Student: Which surface of the target does this binder cover? The target is a sigma-70 family RNA polymerase sigma factor from a Saprospiraceae bacterium, possibly just one domain, and the binder is a 67-residue minibinder.

Target sequence: MQFGTFDQFYEATWSGLRGFLRSRGVHPDFLDDLLQESYLRFLAKPPRGKHFNQKKAYLYQIAIRIQIDQARRENFPRTQTSDYSPELEGQLQAKLDWSYLLNQLSEKECNLLWLAYAEEFSHEEISKIMGLQRSSIKVLLYRIKSKLKHYLE

Starting binder: MTVAELLRERLAGASPEQAEMIIELVQFGERIAESIVIDATGEDDEEETEELALKIIRRLLRYFLGQ

Predicted structure:
Amino acid sequence: MQFGTFDQFYEATWSGLRGFLRSRGVHPDFLDDLLQESYLRFLAKPPRGKHFNQKKAYLYQIAIRIQIDQARRENFPRTQTSDYSPELEGQLQAKLDWSYLLNQLSEKECNLLWLAYAEEFSHEEISKIMGLQRSSIKVLLYRIKSKLKHYLE
Amino acid sequence: MTVAELLRERLAGASPEQAEMIIELVQFGERIAESIVIDATGEDDEEETEELALKIIRRLLRYFLGQ
Repeated sequence: MQFGTFDQFYEATWSGLRGFLRSRGVHPDFLDDLLQESYLRFLAKPPRGKHFNQKKAYLYQIAIRIQIDQARRENFPRTQTSDYSPELEGQLQAKLDWSYLLNQLSEKECNLLWLAYAEEFSHEEISKIMGLQRSSIKVLLYRIKSKLKHYLE
Repeated sequence: MTVAELLRERLAGASPEQAEMIIELVQFGERIAESIVIDATGEDDEEETEELALKIIRRLLRYFLGQ
């Protein structure tokens, strides 16, 4: 019963999580490993008494944490601090994010669009996934959509 | 050209993995476009929505699939 329930959860969530991580700029070569680690941590401490979308939001929070931890290890090698340039690093990160190609939207803005319209999470779920105030989600989405419309005209 | 015609064209010859992603990106672009048009005009304008959706979908396909 419990194991079969996880199989159903996995089959229902892996494609959306993969797309979400792509929207965050994760290179395709690393997606499978990041997905696998996310599900392993989910299984190690599964949420209890939660509905499907609450469990899904928790899974997404795990994946974000793993990605951030991985990015920190790769982006700040201690042996090259003399070559470190905050402006250069910021430009390289922005050029690698898919959001830069799609109308000068930030990674955060593209993540919000993906969660709201590709995954159709509620604003409460989005606030938990991204660590934002629920009350600001509607206004942020409205402003992001206005920017996108303006850029595409 | 319509969203349906674009979808049919891009699914032709697509691998199963590519087809799954194409469908997801088309739906994503359509939902964004519909929401933008309703926000901007207060009205359900199917022609404006389809025009905007095509612009969004082409950029998504280019980014995600190199098309």

Tutor: A mostly helical surface. The binder's second helix runs past target Ser15, Trp114, Tyr117 and Lys145, and its third past Lys149, Leu152, Trp98 and Arg22. All structures and outcomes here are computed, and no experiment confirms them. Each trial is compared with the best design so far, the parent sequence.

Student: Is the R31F+F64W variant predicted to bind less well than the parent sequence?

Tutor: Yes, far less well. Binder Arg31 starts with a salt bridge to target Glu120 and hydrogen bonds to the backbone of Tyr117 and Ala118, while binder Phe64 rests on Arg22, Trp98 and Trp114. The variant has no reliable placement, so lost polar bonds and added bulk are only suspects.

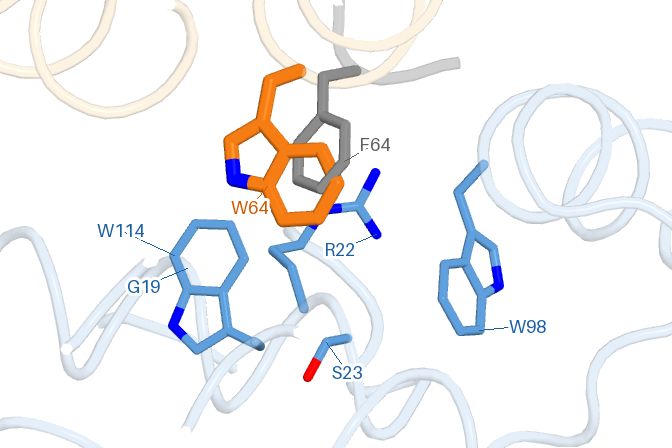
F64W near target Arg22, Trp98 and Trp114, with the old side chain gray, the new one orange and target residues blue. These views use one predicted model apiece and draw its polar contacts as dashes; the text counts only contacts that most of the models share.

Student: Would F28M+A40E outcompete the parent sequence?

Tutor: Yes, plausibly it would, and it becomes the parent sequence. Binder Met28 keeps phenylalanine's contacts with target Leu113, Trp114, Tyr117 and Ala118. Binder Glu40 touches Lys149, as alanine does, and adds a salt bridge. A flexible fit and a matched charge could each help, but this trial cannot separate them.

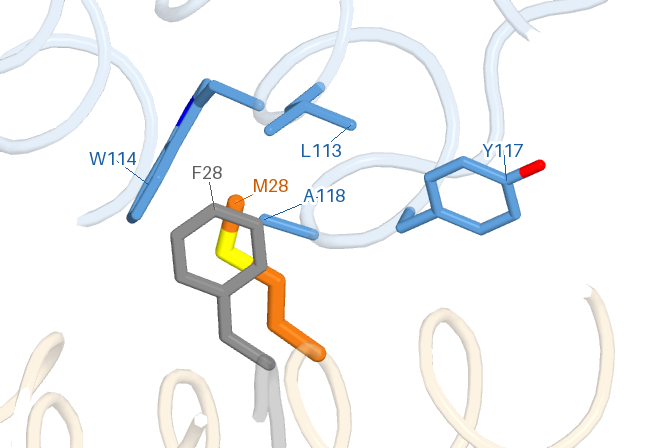
F28M among target Leu113, Trp114, Tyr117 and Ala118.

Student: Up, down or flat: how does E20Y+M28S affect predicted binding?

Tutor: Down, sharply. Binder Tyr20 leans on target Ser15, which glutamate only grazes, but Ser28 retains just Ala118 from methionine's patch. Serine is probably too short and polar for that hydrophobic site, though tyrosine may share the blame.

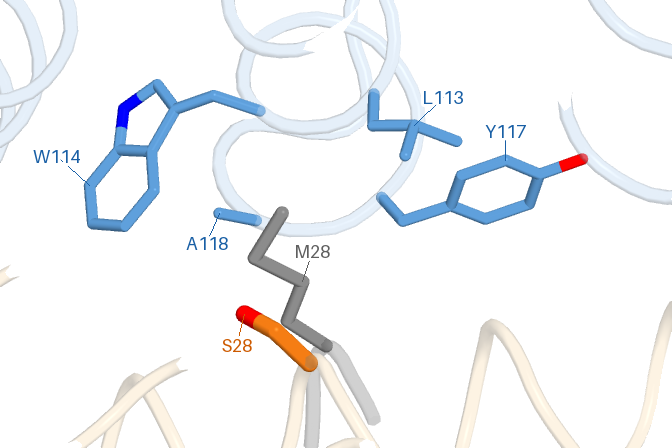
M28S beside target Leu113, Trp114, Tyr117 and Ala118.

Student: Is F64H expected to enhance or reduce affinity?

Tutor: It is expected to do neither, so the parent sequence stays. Binder His64 keeps target Arg22 and Trp114 while giving up Gly19 and Ser23. A smaller, more polar ring apparently suffices.

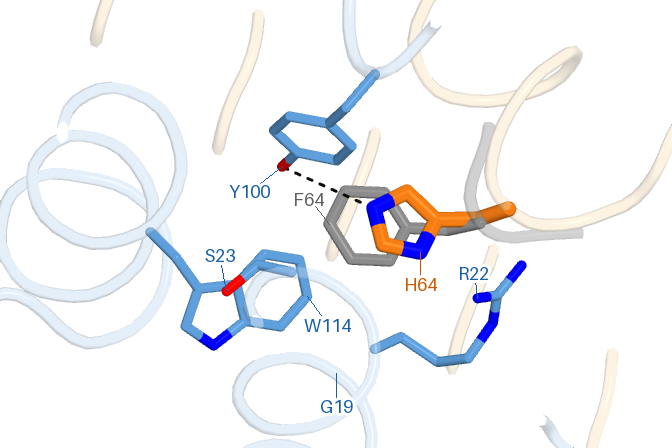
F64H near target Gly19, Arg22, Ser23 and Trp114.

Student: Is M28F+F64Y predicted to bind less well than the parent sequence?

Tutor: Yes, less well. Binder Phe28 touches the same target residues as methionine, and Tyr64 keeps Arg22 and Trp114 but leaves Gly19 and Ser23. Binder Glu48 also loses its salt bridge to target Lys149. The larger side chains may shift the fit, but neither is tested alone.

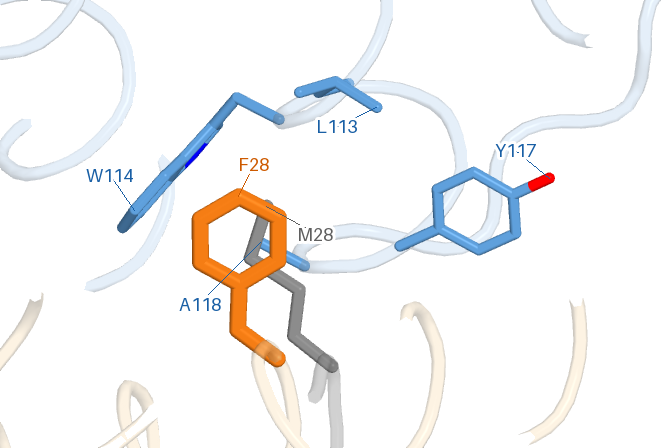
M28F against target Leu113, Trp114, Tyr117 and Ala118.

Student: Would L60M outcompete the parent sequence?

Tutor: No, plausibly it would lose. Neither side chain at binder position 60 holds a steady target contact here, so direct contacts don't explain it. The effect may be indirect, as binder Arg59 loses a hydrogen bond to target Asn103 and binder Tyr63 leaves Arg22.

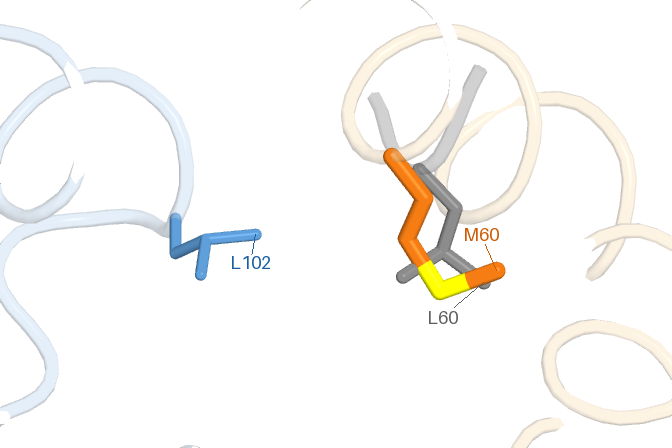
L60M near target Leu102.

Student: Up, down or flat for predicted binding with M28I+I36K?

Tutor: Far down, with no dependable bound structure. In the parent sequence, binder Ile36 lies against target Lys145 and Lys149, so another lysine there could be repelled. Isoleucine, branched near the backbone, might also fit the Trp114 patch less well than Met28.

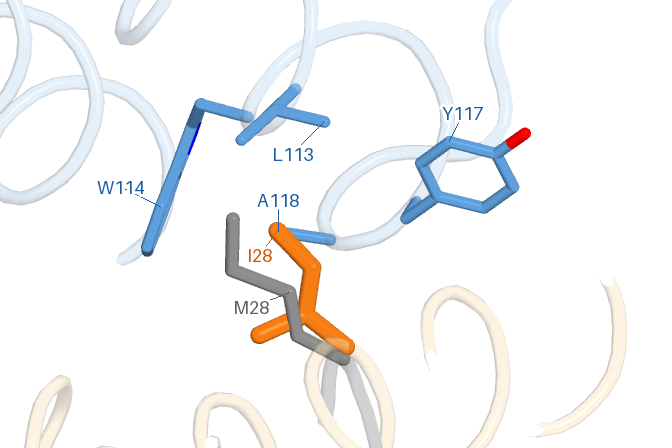
M28I laid onto the earlier design's pose, near target Leu113, Trp114, Tyr117 and Ala118.

Student: Is E20K+E24I+I56L+F64H expected to enhance or reduce affinity?

Tutor: It is expected to enhance it, and all four mutations are carried forward. Binder Lys20 forms a salt bridge with target Glu11, where glutamate makes only glancing contacts. Ile24 sits on target Ser15 and Trp114 and removes a negative charge near Glu119. Leu56 keeps target Leu152 but loses Leu148, and His64 preserves phenylalanine's contacts. Since F64H alone looks neutral, better charge matching is a reasonable but unproven explanation.

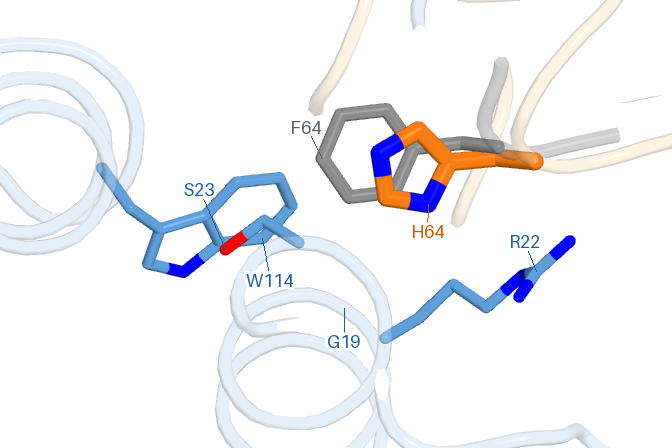
F64H beside target Gly19, Arg22, Ser23 and Trp114.

Student: Is R31A+E40G predicted to bind less well than the parent sequence?

Tutor: No, about as well, and the parent sequence stays. Binder Ala31 still touches target Tyr117 but loses the backbone hydrogen bond and the Glu120 salt bridge. Gly40 gives up the Lys149 bridge, while shedding a like charge near target Glu153. Those bridges may contribute little overall, or binder Lys55's new hold on Leu152 may compensate.

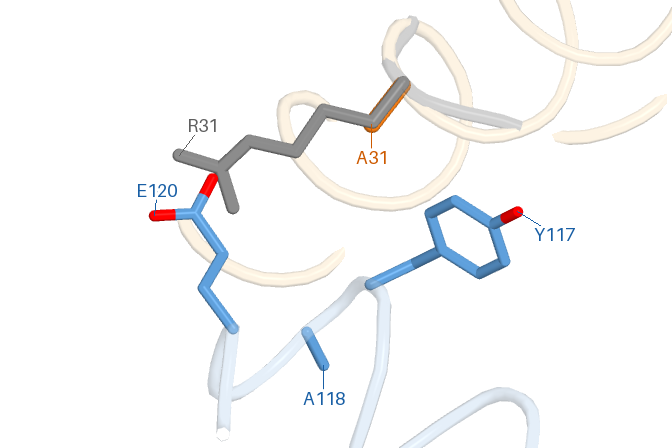
R31A near target Tyr117, Ala118 and Glu120.

Student: Would L52M outcompete the parent sequence?

Tutor: Plausibly not; they look evenly matched. Binder Leu52 rests on target Lys149, whereas methionine only brushes Lys149 and Leu152. That contact seems to carry little weight.

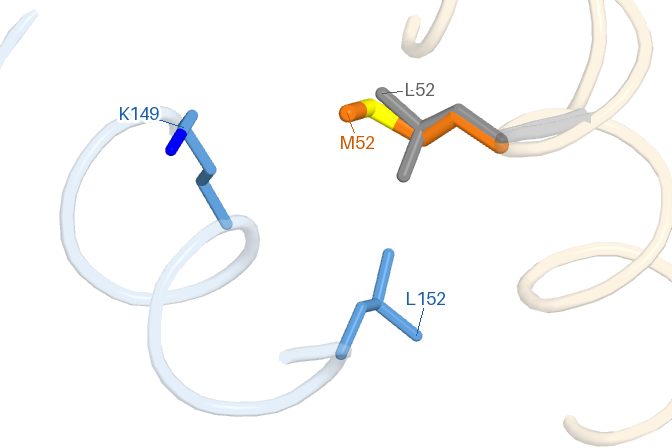
L52M near target Lys149 and Leu152.

Student: Up, down or flat: what is the binding prediction for S35Q+D39V+L56V+R62H?

Tutor: Down, by a lot. Binder Gln35 loses serine's hydrogen bonds to target Tyr117 and Lys145. Val39 cannot replace aspartate's salt bridge to Lys145, the shorter Val56 hardly reaches Leu152, and His62 drops arginine's bridge to Asp97. Stripping Lys145 of polar partners may be costly, but the losses cannot be ranked.

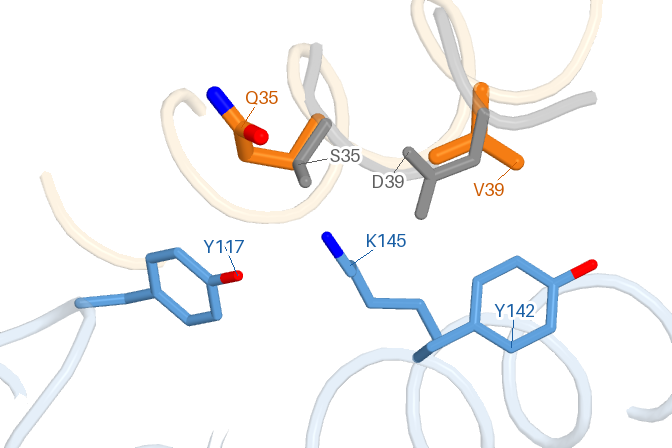
S35Q and D39V beside target Tyr117, Tyr142 and Lys145.

Student: Is K20F+I36Q+E48P+L52F expected to enhance or reduce affinity?

Tutor: It is expected to reduce it greatly, and no trustworthy pose emerges. The mutations remove the binder's charged partners for target Glu11 and Lys149 and replace hydrophobic side chains lying along Lys145 and Lys149. Pro48 could also disturb the binder's third helix.

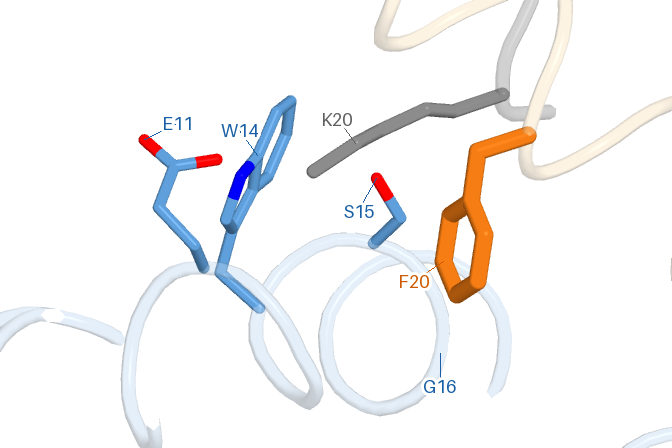
K20F laid onto the earlier design's pose, near target Glu11, Trp14, Ser15 and Gly16.

Student: Is M21A predicted to bind less well than the parent sequence?

Tutor: No, about equally well, so methionine stays. Binder Met21 lies on target Ser15 and Gly19, while alanine scarcely reaches Ser15. Covering those small residues from here seems optional.

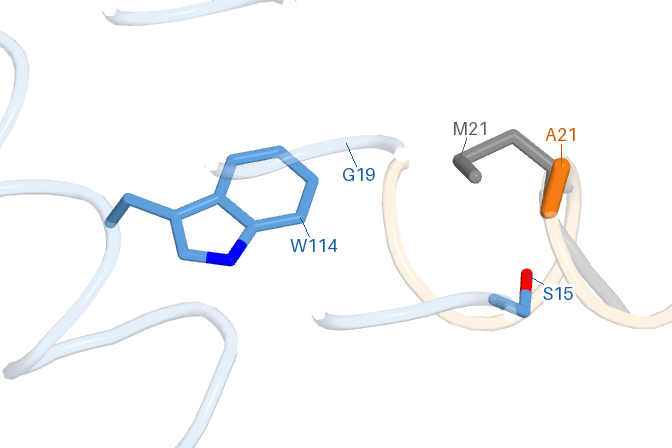
M21A near target Ser15, Gly19 and Trp114.

Student: Would I32F+K55R+R59N+L60I outcompete the parent sequence?

Tutor: No, plausibly it would lose badly. Binder Phe32 reaches beyond isoleucine's partner, target Tyr117, to Trp98, Leu113, Lys145 and Leu148. Arg55 still only skims Leu152, Asn59 keeps Asp97 but leaves Leu152, and Ile60 stays on Trp98. Meanwhile binder Tyr63 loses target Arg22. The big ring may wedge the surfaces apart, though any of these mutations could contribute.

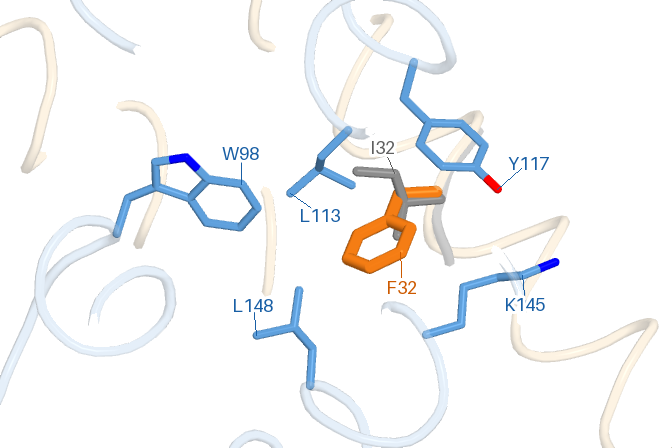
I32F among target Trp98, Leu113, Tyr117, Lys145 and Leu148.

Student: Up, down or flat for predicted binding with Y63H?

Tutor: Flat, and tyrosine stays. Binder Tyr63 hydrogen-bonds to the backbone of target Arg22 and nestles against Arg22, Trp98 and Leu102. Histidine trades all that for Leu101. The contacts don't explain why this costs so little.

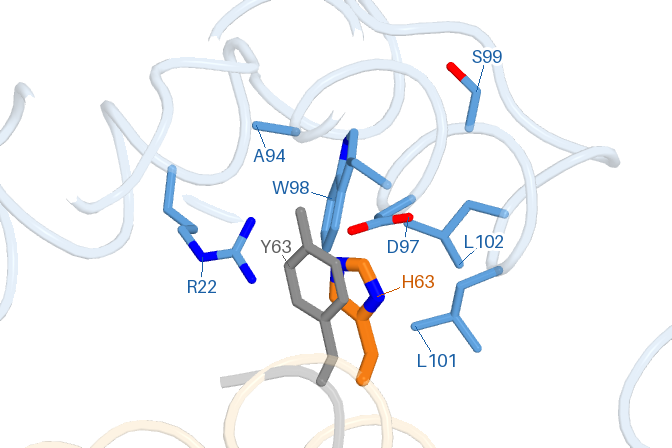
Y63H near target Arg22, Trp98, Leu101 and Leu102.

Student: Is M28I+R31F+I36L+H64P expected to enhance or reduce affinity?

Tutor: It is expected to reduce it severely, leaving no credible bound arrangement. The mutations alter the binder's contacts with target Trp114, Glu120, Lys145 and Arg22 together, and proline may distort the third helix's end. M28I and R31F each appear in another heavy loss, but never alone.

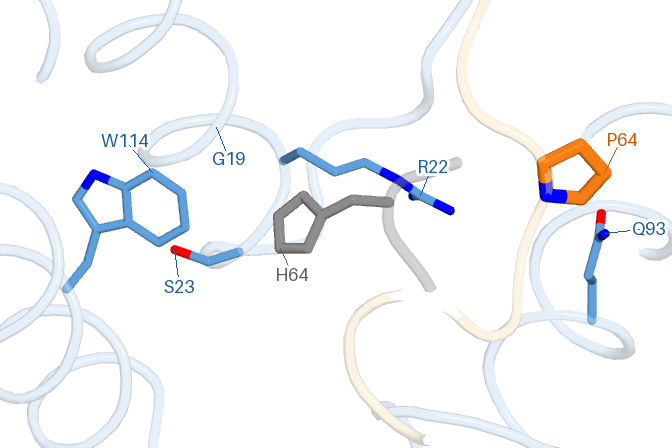
H64P laid onto the earlier design's pose, near target Gly19, Arg22, Ser23 and Trp114.

Student: Is L52N predicted to bind less well than the parent sequence?

Tutor: No, about the same, so leucine stays. Binder Asn52 touches target Leu152 instead of Lys149, and binder Lys55 gains a hydrogen bond to the Leu152 backbone. With both methionine and asparagine tolerated, position 52 looks permissive.

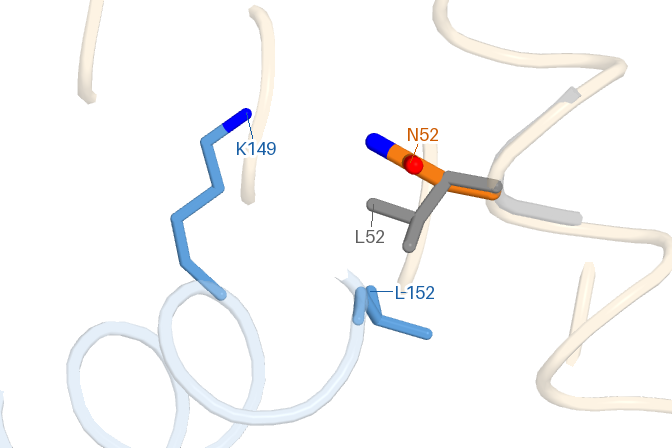
L52N beside target Lys149 and Leu152.

Student: Would R59L outcompete the parent sequence?

Tutor: Yes, plausibly it would, and it becomes the parent sequence. Binder Arg59 lies against target Asp97 and Leu152, yet leucine only grazes them and Trp98. Nearby, binder Leu56 gains Leu148, and Lys55 settles on Leu152 and bonds to its backbone. Leucine may let the third helix seat better, although the same Lys55 contacts also appear in neutral trials.

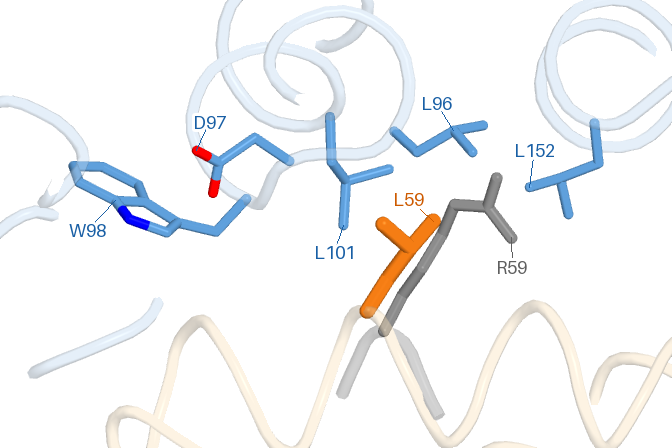
R59L near target Asp97, Trp98 and Leu152.

Student: Up, down or flat: how does K20F+R31I+I32V+H64Y affect predicted binding?

Tutor: Down, steeply. Binder Phe20 keeps target Ser15 but loses lysine's bonds to Glu11. Ile31 and Val32 both stay on Tyr117, though arginine's polar bonds vanish. Tyr64 keeps Trp114 while trading Gly19 and Arg22 for Ser23. Binder Ser35 also loses its hydrogen bond to Tyr117, and Glu48 its bridge to Lys149. Since Ala31 is tolerated, losing arginine probably isn't the whole explanation.

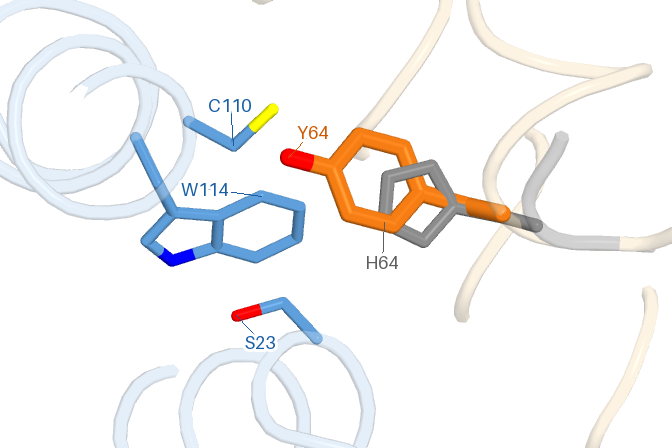
H64Y near target Ser23, Cys110 and Trp114, with the old binder laid onto the new pose.

Student: Which design is best overall?

Tutor: The one carrying E20K+E24I+F28M+A40E+I56L+R59L+F64H. It is predicted to bind far better than the starting binder, with a confidently modelled interface.

Final binder: MTVAELLRERLAGASPEQAKMIIILVQMGERIAESIVIDETGEDDEEETEELALKLIRLLLRYHLGQ

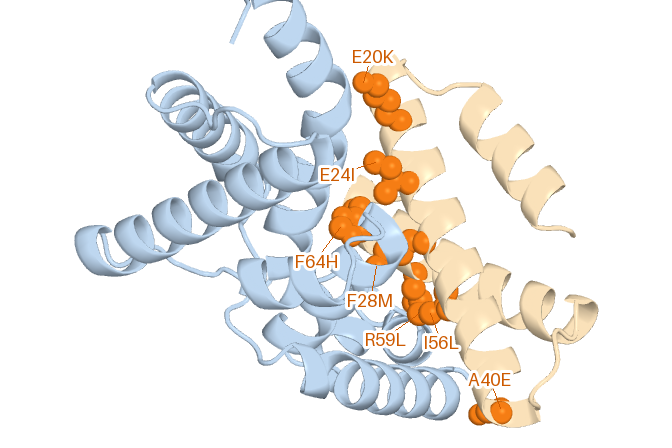
The whole final complex, with the target pale blue, the binder pale orange and side chains that differ from the start as orange spheres.

Student: What does this target want from a binder?

Tutor: The predictions favor a hydrophobic center, with binder Ile24, Leu25, Met28 and Ile32 covering the patch around target Trp114 and Tyr117. At 28 they lean toward a long, flexible side chain. Along target Lys145 and Lys149, they favor hydrophobic Ile36 with polar partners nearby: small Ser35 and acidic Asp39 and Glu48. Lysine at 20 complements target Glu11. On the third helix, they favor leucine at 56 and 59 near target Leu152, and histidine or phenylalanine at 64 against Arg22 and Trp114. Binder positions 21, 52 and 63 tolerate the substitutions tried, and the salt bridges from 31 and 40 appear dispensable together.

The predictions disfavor methionine at 60. More tentatively, because these come only in combinations, they argue against serine or isoleucine at 28, lysine or glutamine at 36, aromatic rings at 20, 31 or 32, larger rings at 64, proline in the third helix, and removing the polar partners of target Lys145.